User: What surface does the binder cover on this target, a phosphopantetheine-binding protein from Bacillus?

The target sequence is: MRKVSRQGVEYIAPCTPTEQALVTAWESVLGVKRIGLLDNFYDLGGDSIKSIQVSSRLFQAGYKVEMKHLLKYPTIGATQRIC

The starting design, a 92-residue minibinder, is: SPEEERQRARQRILMRILAVAEGNPDVPLDEKDIRALELSDAEEIFILLQDAKKDFVEEADPEDEENKRLAKVYKKFIKEMAERIEFLKKNN

Predicted starting complex, target first:
Amino acid sequence: MRKVSRQGVEYIAPCTPTEQALVTAWESVLGVKRIGLLDNFYDLGGDSIKSIQVSSRLFQAGYKVEMKHLLKYPTIGATQRIC
Amino acid sequence: SPEEERQRARQRILMRILAVAEGNPDVPLDEKDIRALELSDAEEIFILLQDAKKDFVEEADPEDEENKRLAKVYKKFIKEMAERIEFLKKNN
């Protein structure tokens, strides 16, 4: 995949169902594949509006998501847990 | 249930914010939805709005009249959330 730069970011796969749902939503909204727990939402082309789009997709899938974590801790690992 | 209604109200507000981000200045928030918010909802949306407005203002041509209208809508939504937050803090 020849998309955004992830140089120097370690890949840590999602472990929990919530982490997997977040990865799926991020991939859909950002257009980036193989998102790991340490990837930075904004480094991958995210912004506040795309974070709302992620929240909407998760809501439609039945998940509760706290959007403020993306603004302060823009990785999936920081908002959930690191496996 | 009351929790489901709260979540739906929250979602409708988020969809109005997305409509503003897509360039539609005529998407007022529904007062019933605002009244359904708990403190944590209103605080979360307040932060999201401030960040969205900041991103918009940093990228938008300030001389464009439509951008001026959109900036005013973000400011109005921020004011409405601030008022809801203040109400909840005073009445709890």
């Amino acid at each position: 995949m020849r998309k955004v730069s992830r140089q120097g970011v370690e890949y840590i796969a999602p472990c929990t169902p919530t982490e997997q749902a977040l990865v799926t939503a991020w991939e859909s909204v950002l257009g980036v594949k193989r998102i790991g727990l340490l990837d930075n939402f904004y480094d991958l082309g995210g912004d506040s509006i795309k974070s709302i789009q992620v929240s909407s997709r998760l809501f439609q899938a039945g998940y509760k998501v706290e959007m403020k974590h993306l603004l302060k801790y823009p990785t999936i690992g920081a908002t959930q847990r690191i496996c | 249930s009351p929790e489901e209604e709260r979540q739906r109200a929250r979602q409708r507000i988020l969809m109005r914010i997305l409509a503003v981000a897509e360039g539609n200045p005529d998407v007022p928030l529904d007062e019933k939805d605002i009244r359904a918010l708990e403190l944590s909802d209103a605080e979360e949306i307040f932060i999201l709005l401030q960040d969205a407005k900041k991103d918009f203002v940093e990228e938008a041509d300030p001389e464009d009249e439509e951008n001026k209208r959109l900036a005013k809508v973000y400011k109005k939504f921020i004011k409405e959330m601030a008022e809801r937050i203040e109400f909840l803090k005073k009445n709890n």

Reply: It covers a largely helical patch, where the target's hydrophobic I49, I52, F59, M67 and L71 lie among the polar Q53 and S56. The binder meets it with Q11, L14, I17, L18 and A21 on helix 1, and E44, L48 and A52 on helix 3. All structures and outcomes here are computed predictions, not assay results. Each trial makes swaps in the binder and is compared with the parent, the best design so far.

User: What would you expect L14I with E44A to do to binding?

Reply: Probably weaken it. In the parent, L14 rests on the target's I52, while E44 lies against the target's M67 and hydrogen-bonds to its backbone. Isoleucine branches closer to the main chain and alanine has little reach, so either could loosen the fit. The variant has no reliable predicted placement, so its own contacts are unknown.

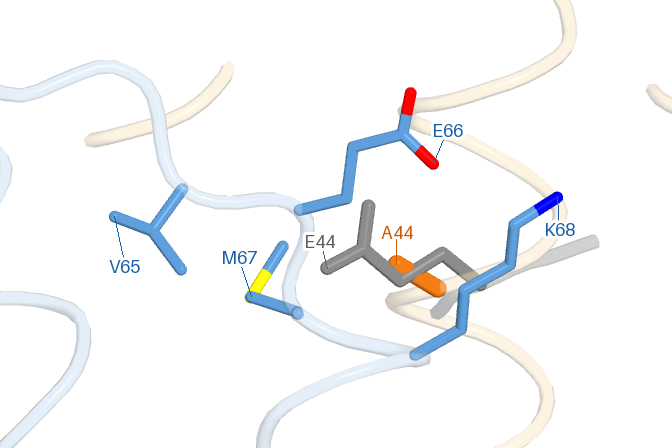
E44A beside the target's M67 and K68, with the old side chain gray, the new one orange and target residues blue. Each close-up shows one of several predicted models, with close polar atoms joined by dashes; the discussion ignores those that don't recur across predictions.

User: Is the R8A, I47F variant a stronger binder than the parent?

Reply: No, it is predicted to be about equivalent. Neither original residue holds a steady contact. Afterwards A8 grazes the target's F59 and F47 leans on its L71, but the added hydrophobic contact brings no evident gain. The parent stays.

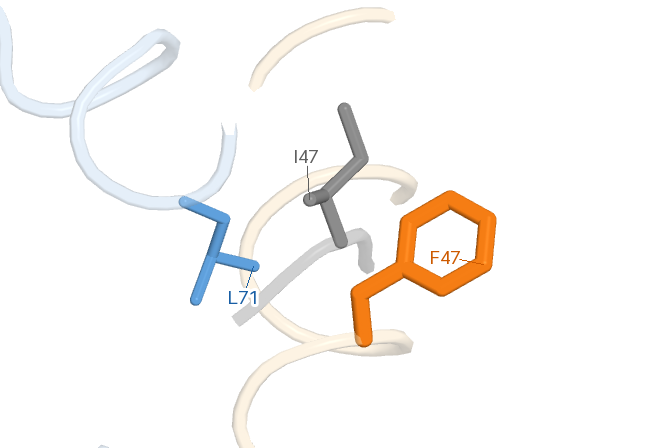
I47F next to the target's L71.

User: Verdict on Q7I with Q11W?

Reply: Detrimental, by prediction. Q7 only brushes the target's F59, but Q11 sits against that ring and hydrogen-bonds to the target's S56. Tryptophan is much bulkier and may be unable to keep that arrangement. No dependable pose emerges to check this.

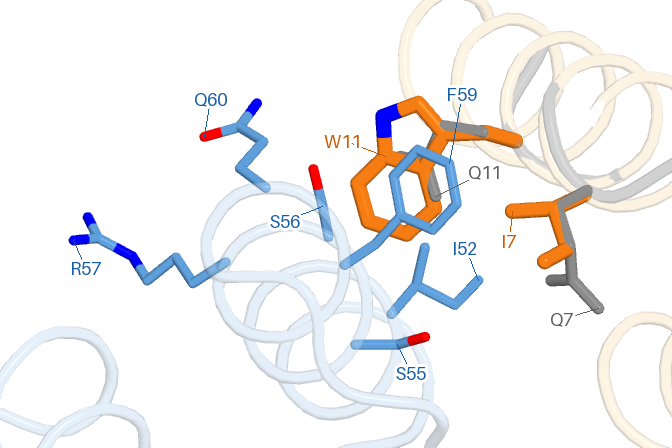
Q11W and Q7I, overlaid on the parent's pose, near the target's S56 and F59.

User: What should L18W with A21F do to binding?

Reply: Probably weaken it greatly. L18 lies on the target's Q53 and the small A21 on its I49. Large aromatic rings may hold helix 1 off this surface, and the variant finds no convincing fit.

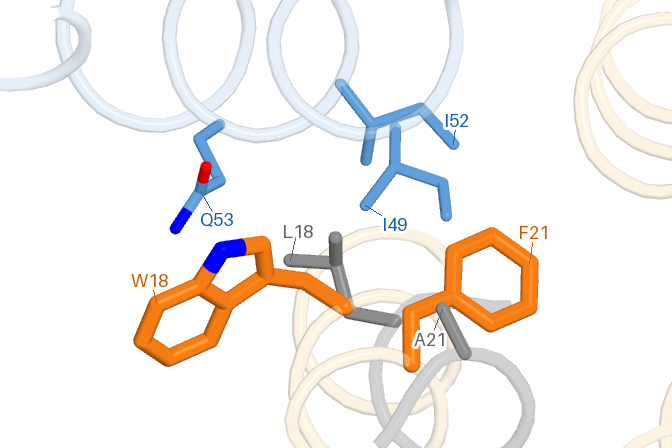
L18W and A21F facing the target's I49, I52 and Q53.

User: Does Q11R with M15R bind more strongly than the parent?

Reply: No, it is predicted to be weaker, with an uncertain pose. M15 hardly reaches the target's S56, whereas Q11 bonds to it. Arginine can donate hydrogen bonds too, but its length and charge may suit the spot beside the target's F59 poorly.

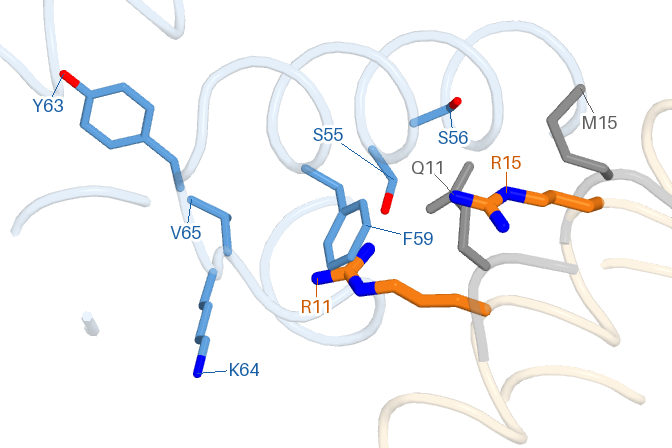
Q11R and M15R near the target's S56, F59 and K64.

User: Verdict on Q7G with R10A?

Reply: Strongly detrimental in the prediction, with no trustworthy pose. Q7 skims the target's F59, and R10 its V65 and M67. Such light contacts hardly explain so large a loss, though glycine may also destabilize helix 1.

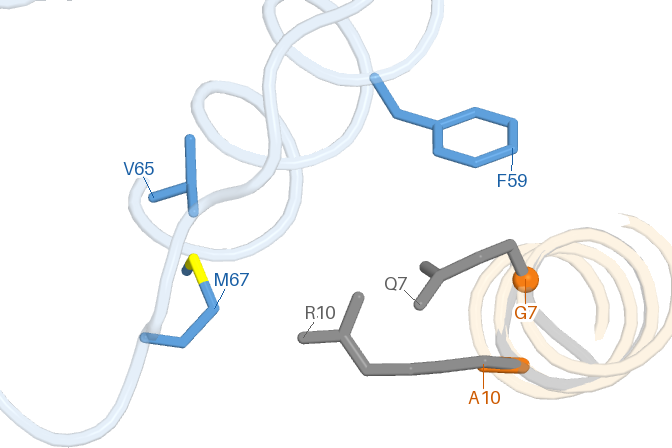
R10A and Q7G, overlaid on the parent's pose, by the target's F59, V65 and M67.

User: What do you expect from I17L with E44K?

Reply: Probably much weaker binding, and no settled placement. Leucine changes the shape that I17 presents to the target's I52. Lysine replaces the acid that bonds to the backbone of the target's M67, and may be repelled by its neighbor K68.

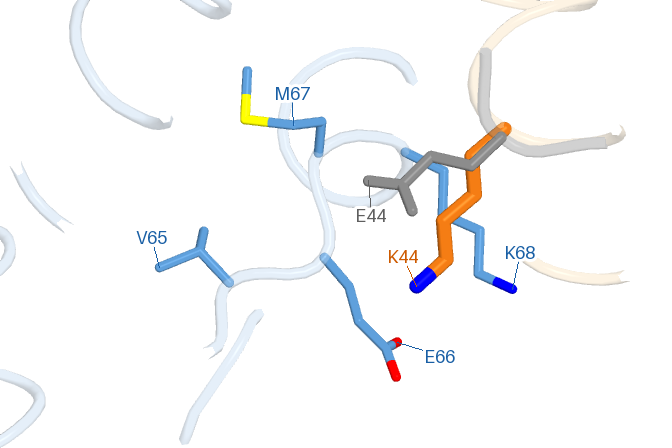
E44K, overlaid on the parent's pose, near the target's M67 and K68.

User: Is the E4D, E22D variant a stronger binder?

Reply: Yes, it is predicted to be stronger, and it becomes the parent. Neither glutamate has a steady partner. D22 still has none, but D4 on helix 1 forms a salt bridge with K64 in a target loop, plausibly because the shorter side chain positions its charge better. The binder's Q11 also settles against the target's S56, and its L48 against the target's I52.

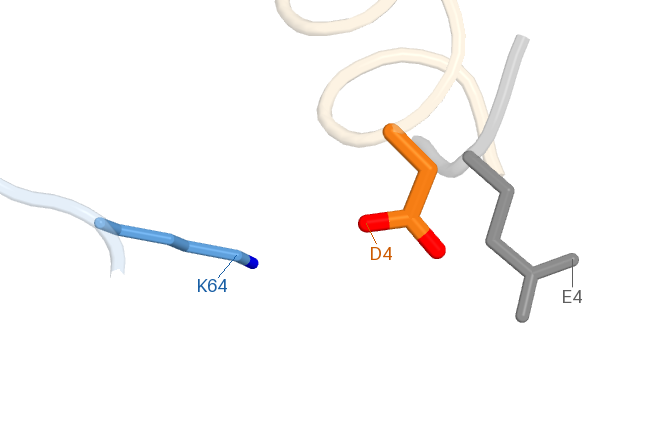
E4D beside the target's K64.

User: Verdict on L48Y with A52L?

Reply: Predicted to be highly detrimental. The binder's L48 nestles among the target's S48, I52, M67 and L71, and its A52 meets the target's I49. Both swaps add bulk where space seems limited, and no clear pose results.

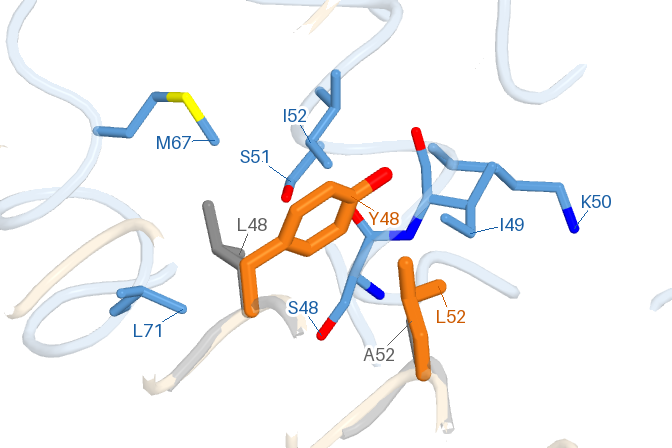
L48Y and A52L, overlaid on the parent's pose, at the target's I49, I52, M67 and L71.

User: How would Q11V with L14H affect binding?

Reply: Probably weaken it sharply, leaving the pose in doubt. Valine cannot make Q11's hydrogen bond to the target's S56. Histidine puts a polar ring where L14 offers the target's I52 a matching hydrocarbon surface.

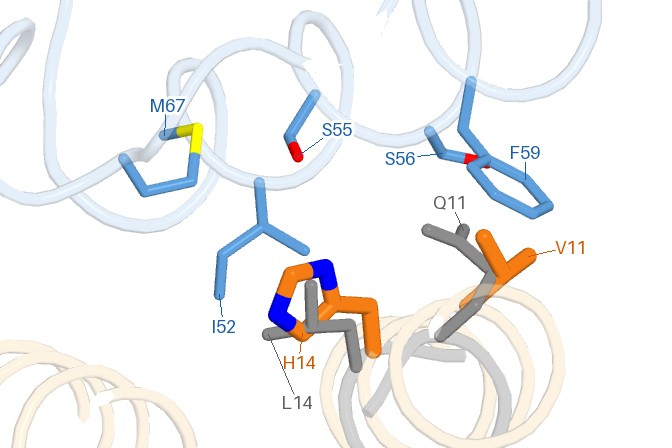
Q11V and L14H near the target's I52, S56 and F59.

User: Does E44A with A52V outbind the parent?

Reply: No, it is predicted to be far weaker and cannot be placed reliably. E44 now touches the target's M67 and K68 and bonds to both backbones, which alanine's side chain cannot do. Valine may also crowd the target's I49, where A52 fits.

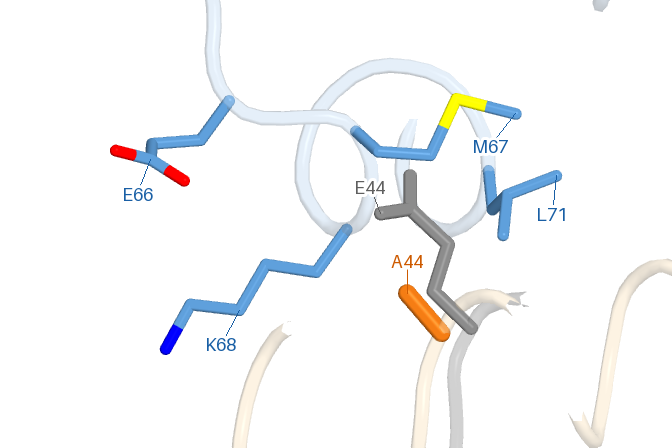
E44A by the target's M67, K68 and L71.

User: Verdict on R8I with L48S?

Reply: Very detrimental, as modelled, with no firm pose. R8 only grazes the target's F59, and its earlier replacement by alanine was tolerated. Suspicion falls more on the binder's L48, since a small polar serine would leave the target's I52, M67 and L71 poorly covered.

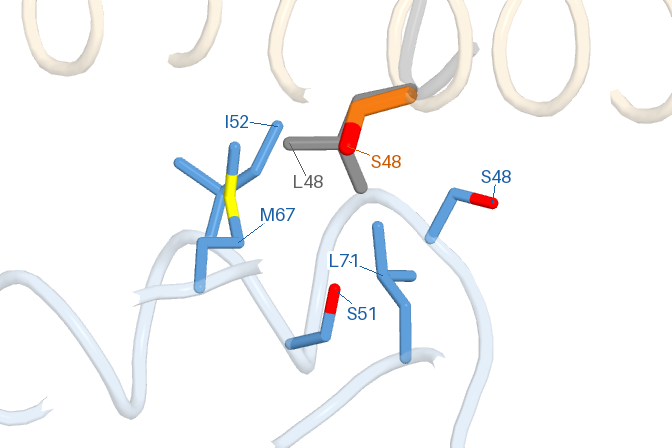
L48S facing the target's I52, M67 and L71.

User: What is D4Q with L18W likely to do?

Reply: Probably weaken binding a great deal. Neutral glutamine gives up the salt bridge to the target's K64, and tryptophan may be too large for L18's place on the target's I52 and Q53. As with the earlier L18W variant, the pose is unresolved.

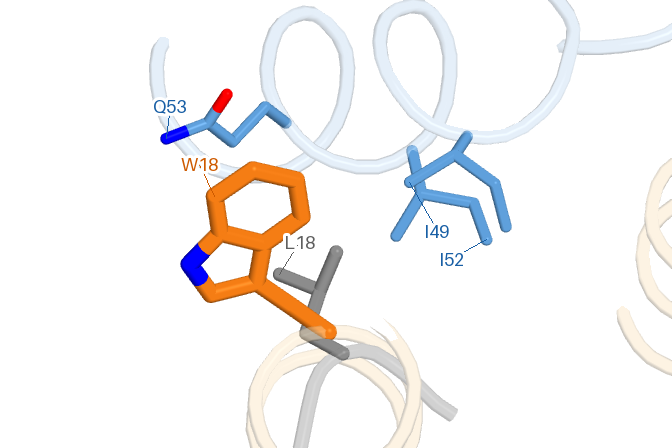
L18W near the target's I49, I52 and Q53.

User: Is the Q11A, I17M variant stronger than the parent?

Reply: No, it is predicted to be much weaker, with no credible pose. Alanine removes the amide that bonds to the target's S56 and much of the side chain lying on its F59. Flexible methionine may also sit less snugly than I17 on the target's I52.

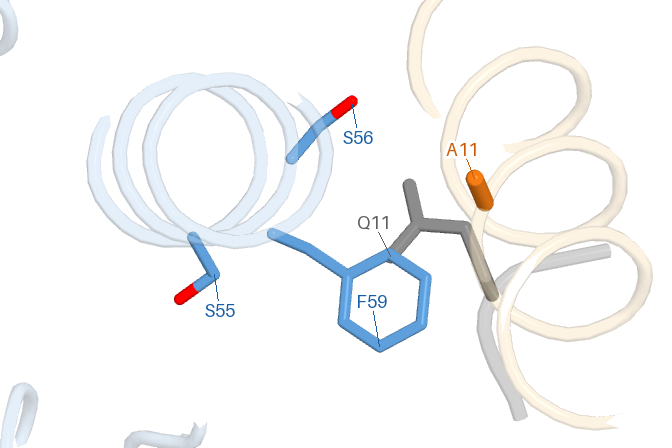
Q11A beside the target's S55, S56 and F59.

User: Verdict on L18D with L48F?

Reply: Severely detrimental, by prediction, and the placement is unclear. Aspartate brings a charge to L18's contact with the target's hydrophobic I52. Phenylalanine keeps the binder's position 48 hydrophobic, but its flat ring may not fit where leucine does.

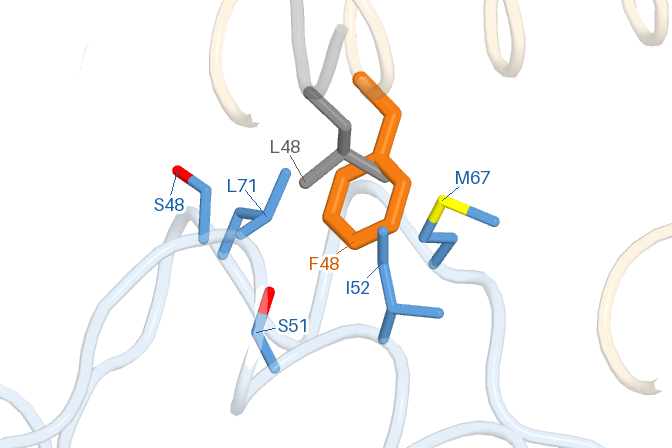
L48F among the target's S48, I52, M67 and L71.

User: What would you expect of E44K with L48I?

Reply: Probably far weaker binding, without a dependable pose. Lysine again trades E44's backbone bonds for a positive charge near the target's K68. Isoleucine matches leucine in size, so if it contributes to the loss, its branching is the likely cause.

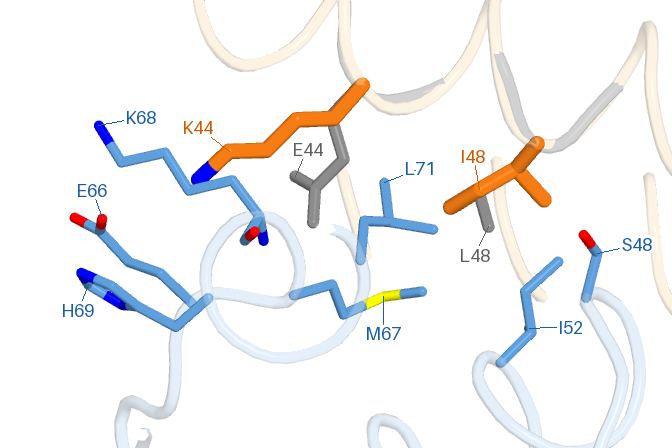
L48I and E44K, overlaid on the parent's pose, near the target's I52, M67, K68 and L71.

User: Does E44T with F46R bind more strongly than the parent?

Reply: Yes, it is predicted to be far stronger, and both swaps carry forward. T44 gives up glutamate's backbone hydrogen bonds and rests on the target's M67 and L71, so those bonds are evidently dispensable. Compact threonine may fill this spot better than tiny alanine or long, charged side chains. The binder's R10 and L14 now lie against M67 as its L48 leaves it, and its Q7 reaches the target's K64. Binder position 46 has no steady contact before or after, but an indirect contribution remains possible.

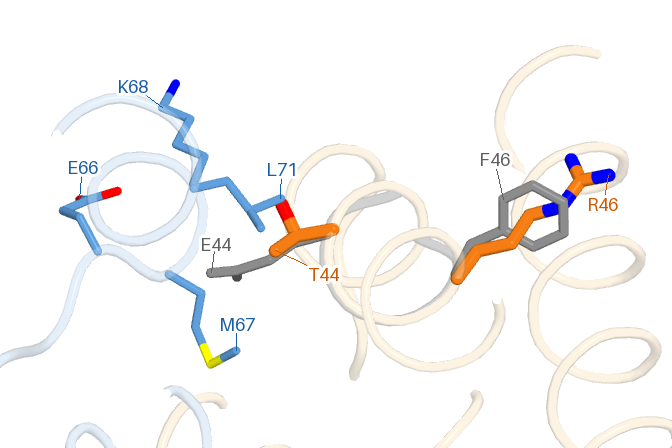
E44T and F46R, with the target's M67, K68 and L71.

User: Verdict on A21R with I47G?

Reply: Predicted to be heavily detrimental, with no stable placement. Arginine puts a long, charged side chain where A21 meets the target's I49. Glycine removes the contact that the binder's I47 now makes with the target's L71, and may loosen helix 3.

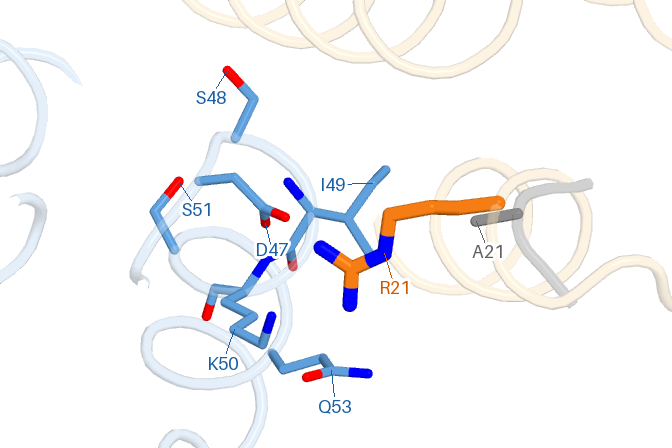
A21R, overlaid on the parent's pose, by the target's I49, K50 and Q53.

User: What should S40D with E58K do to binding?

Reply: Probably strengthen it, so this becomes the parent. S40 on helix 3 barely reaches the target's K68, whereas D40 lies against it and forms a salt bridge, a plausible source of the gain. Binder position 58 has no steady contact either way. The binder's I45 picks up the target's M67, while D4's salt bridge and Q7's contact with the target's K64 are lost.

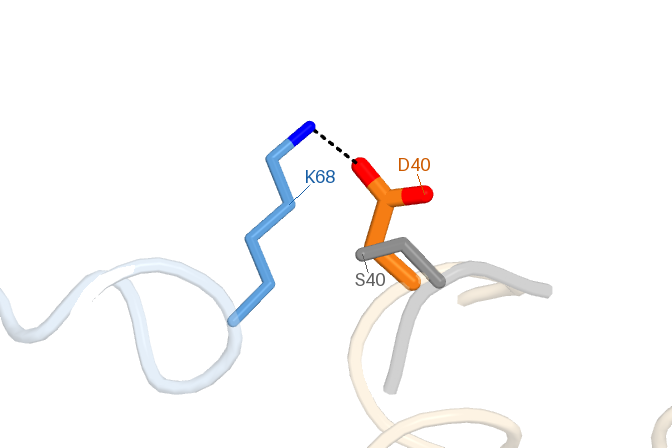
S40D beside the target's K68.

User: Which design is best overall?

Reply: That last variant, which carries E4D, E22D, S40D, E44T, F46R and E58K. It is predicted to bind far better than the starting design, and its modelled interface is well defined.

Its sequence is: SPEDERQRARQRILMRILAVADGNPDVPLDEKDIRALELDDAETIRILLQDAKKDFVKEADPEDEENKRLAKVYKKFIKEMAERIEFLKKNN

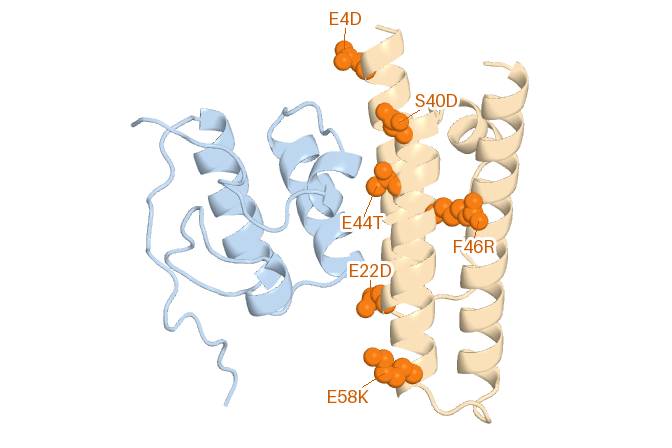
The whole final complex, with the target pale blue, the binder pale orange and side chains that differ from the start as orange spheres.

User: So what does this target want from a binder?

Reply: The predictions favor a closely fitted aliphatic core, although the swaps come in pairs and individual roles are inferred. The binder's L14, I17, L18 and L48 cover the target's I52, and the small A21 and A52 leave room for its I49. A compact threonine at binder position 44 meets the target's M67, K68 and L71, with the binder's L14 and I45 also on M67, and its I47 and L48 on L71.

Around that core, they favor well-placed polar partners. The binder's Q11 bonds to the target's S56 and joins the binder's Q7 on the target's F59. The binder's R10 bonds to the backbone of the target's V65, its D51 bonds to the target's S48, and its D40 pairs with the target's K68. The binder's D55 remains near the target's like-charged D47, a possible weakness that no trial tests.

The predictions disfavor replacing the binder's Q11, enlarging its A21 or A52, and putting aromatic, polar or even differently branched side chains in place of its core leucines. They also argue against alanine or lysine at binder position 44, and against glycine within the contact helices.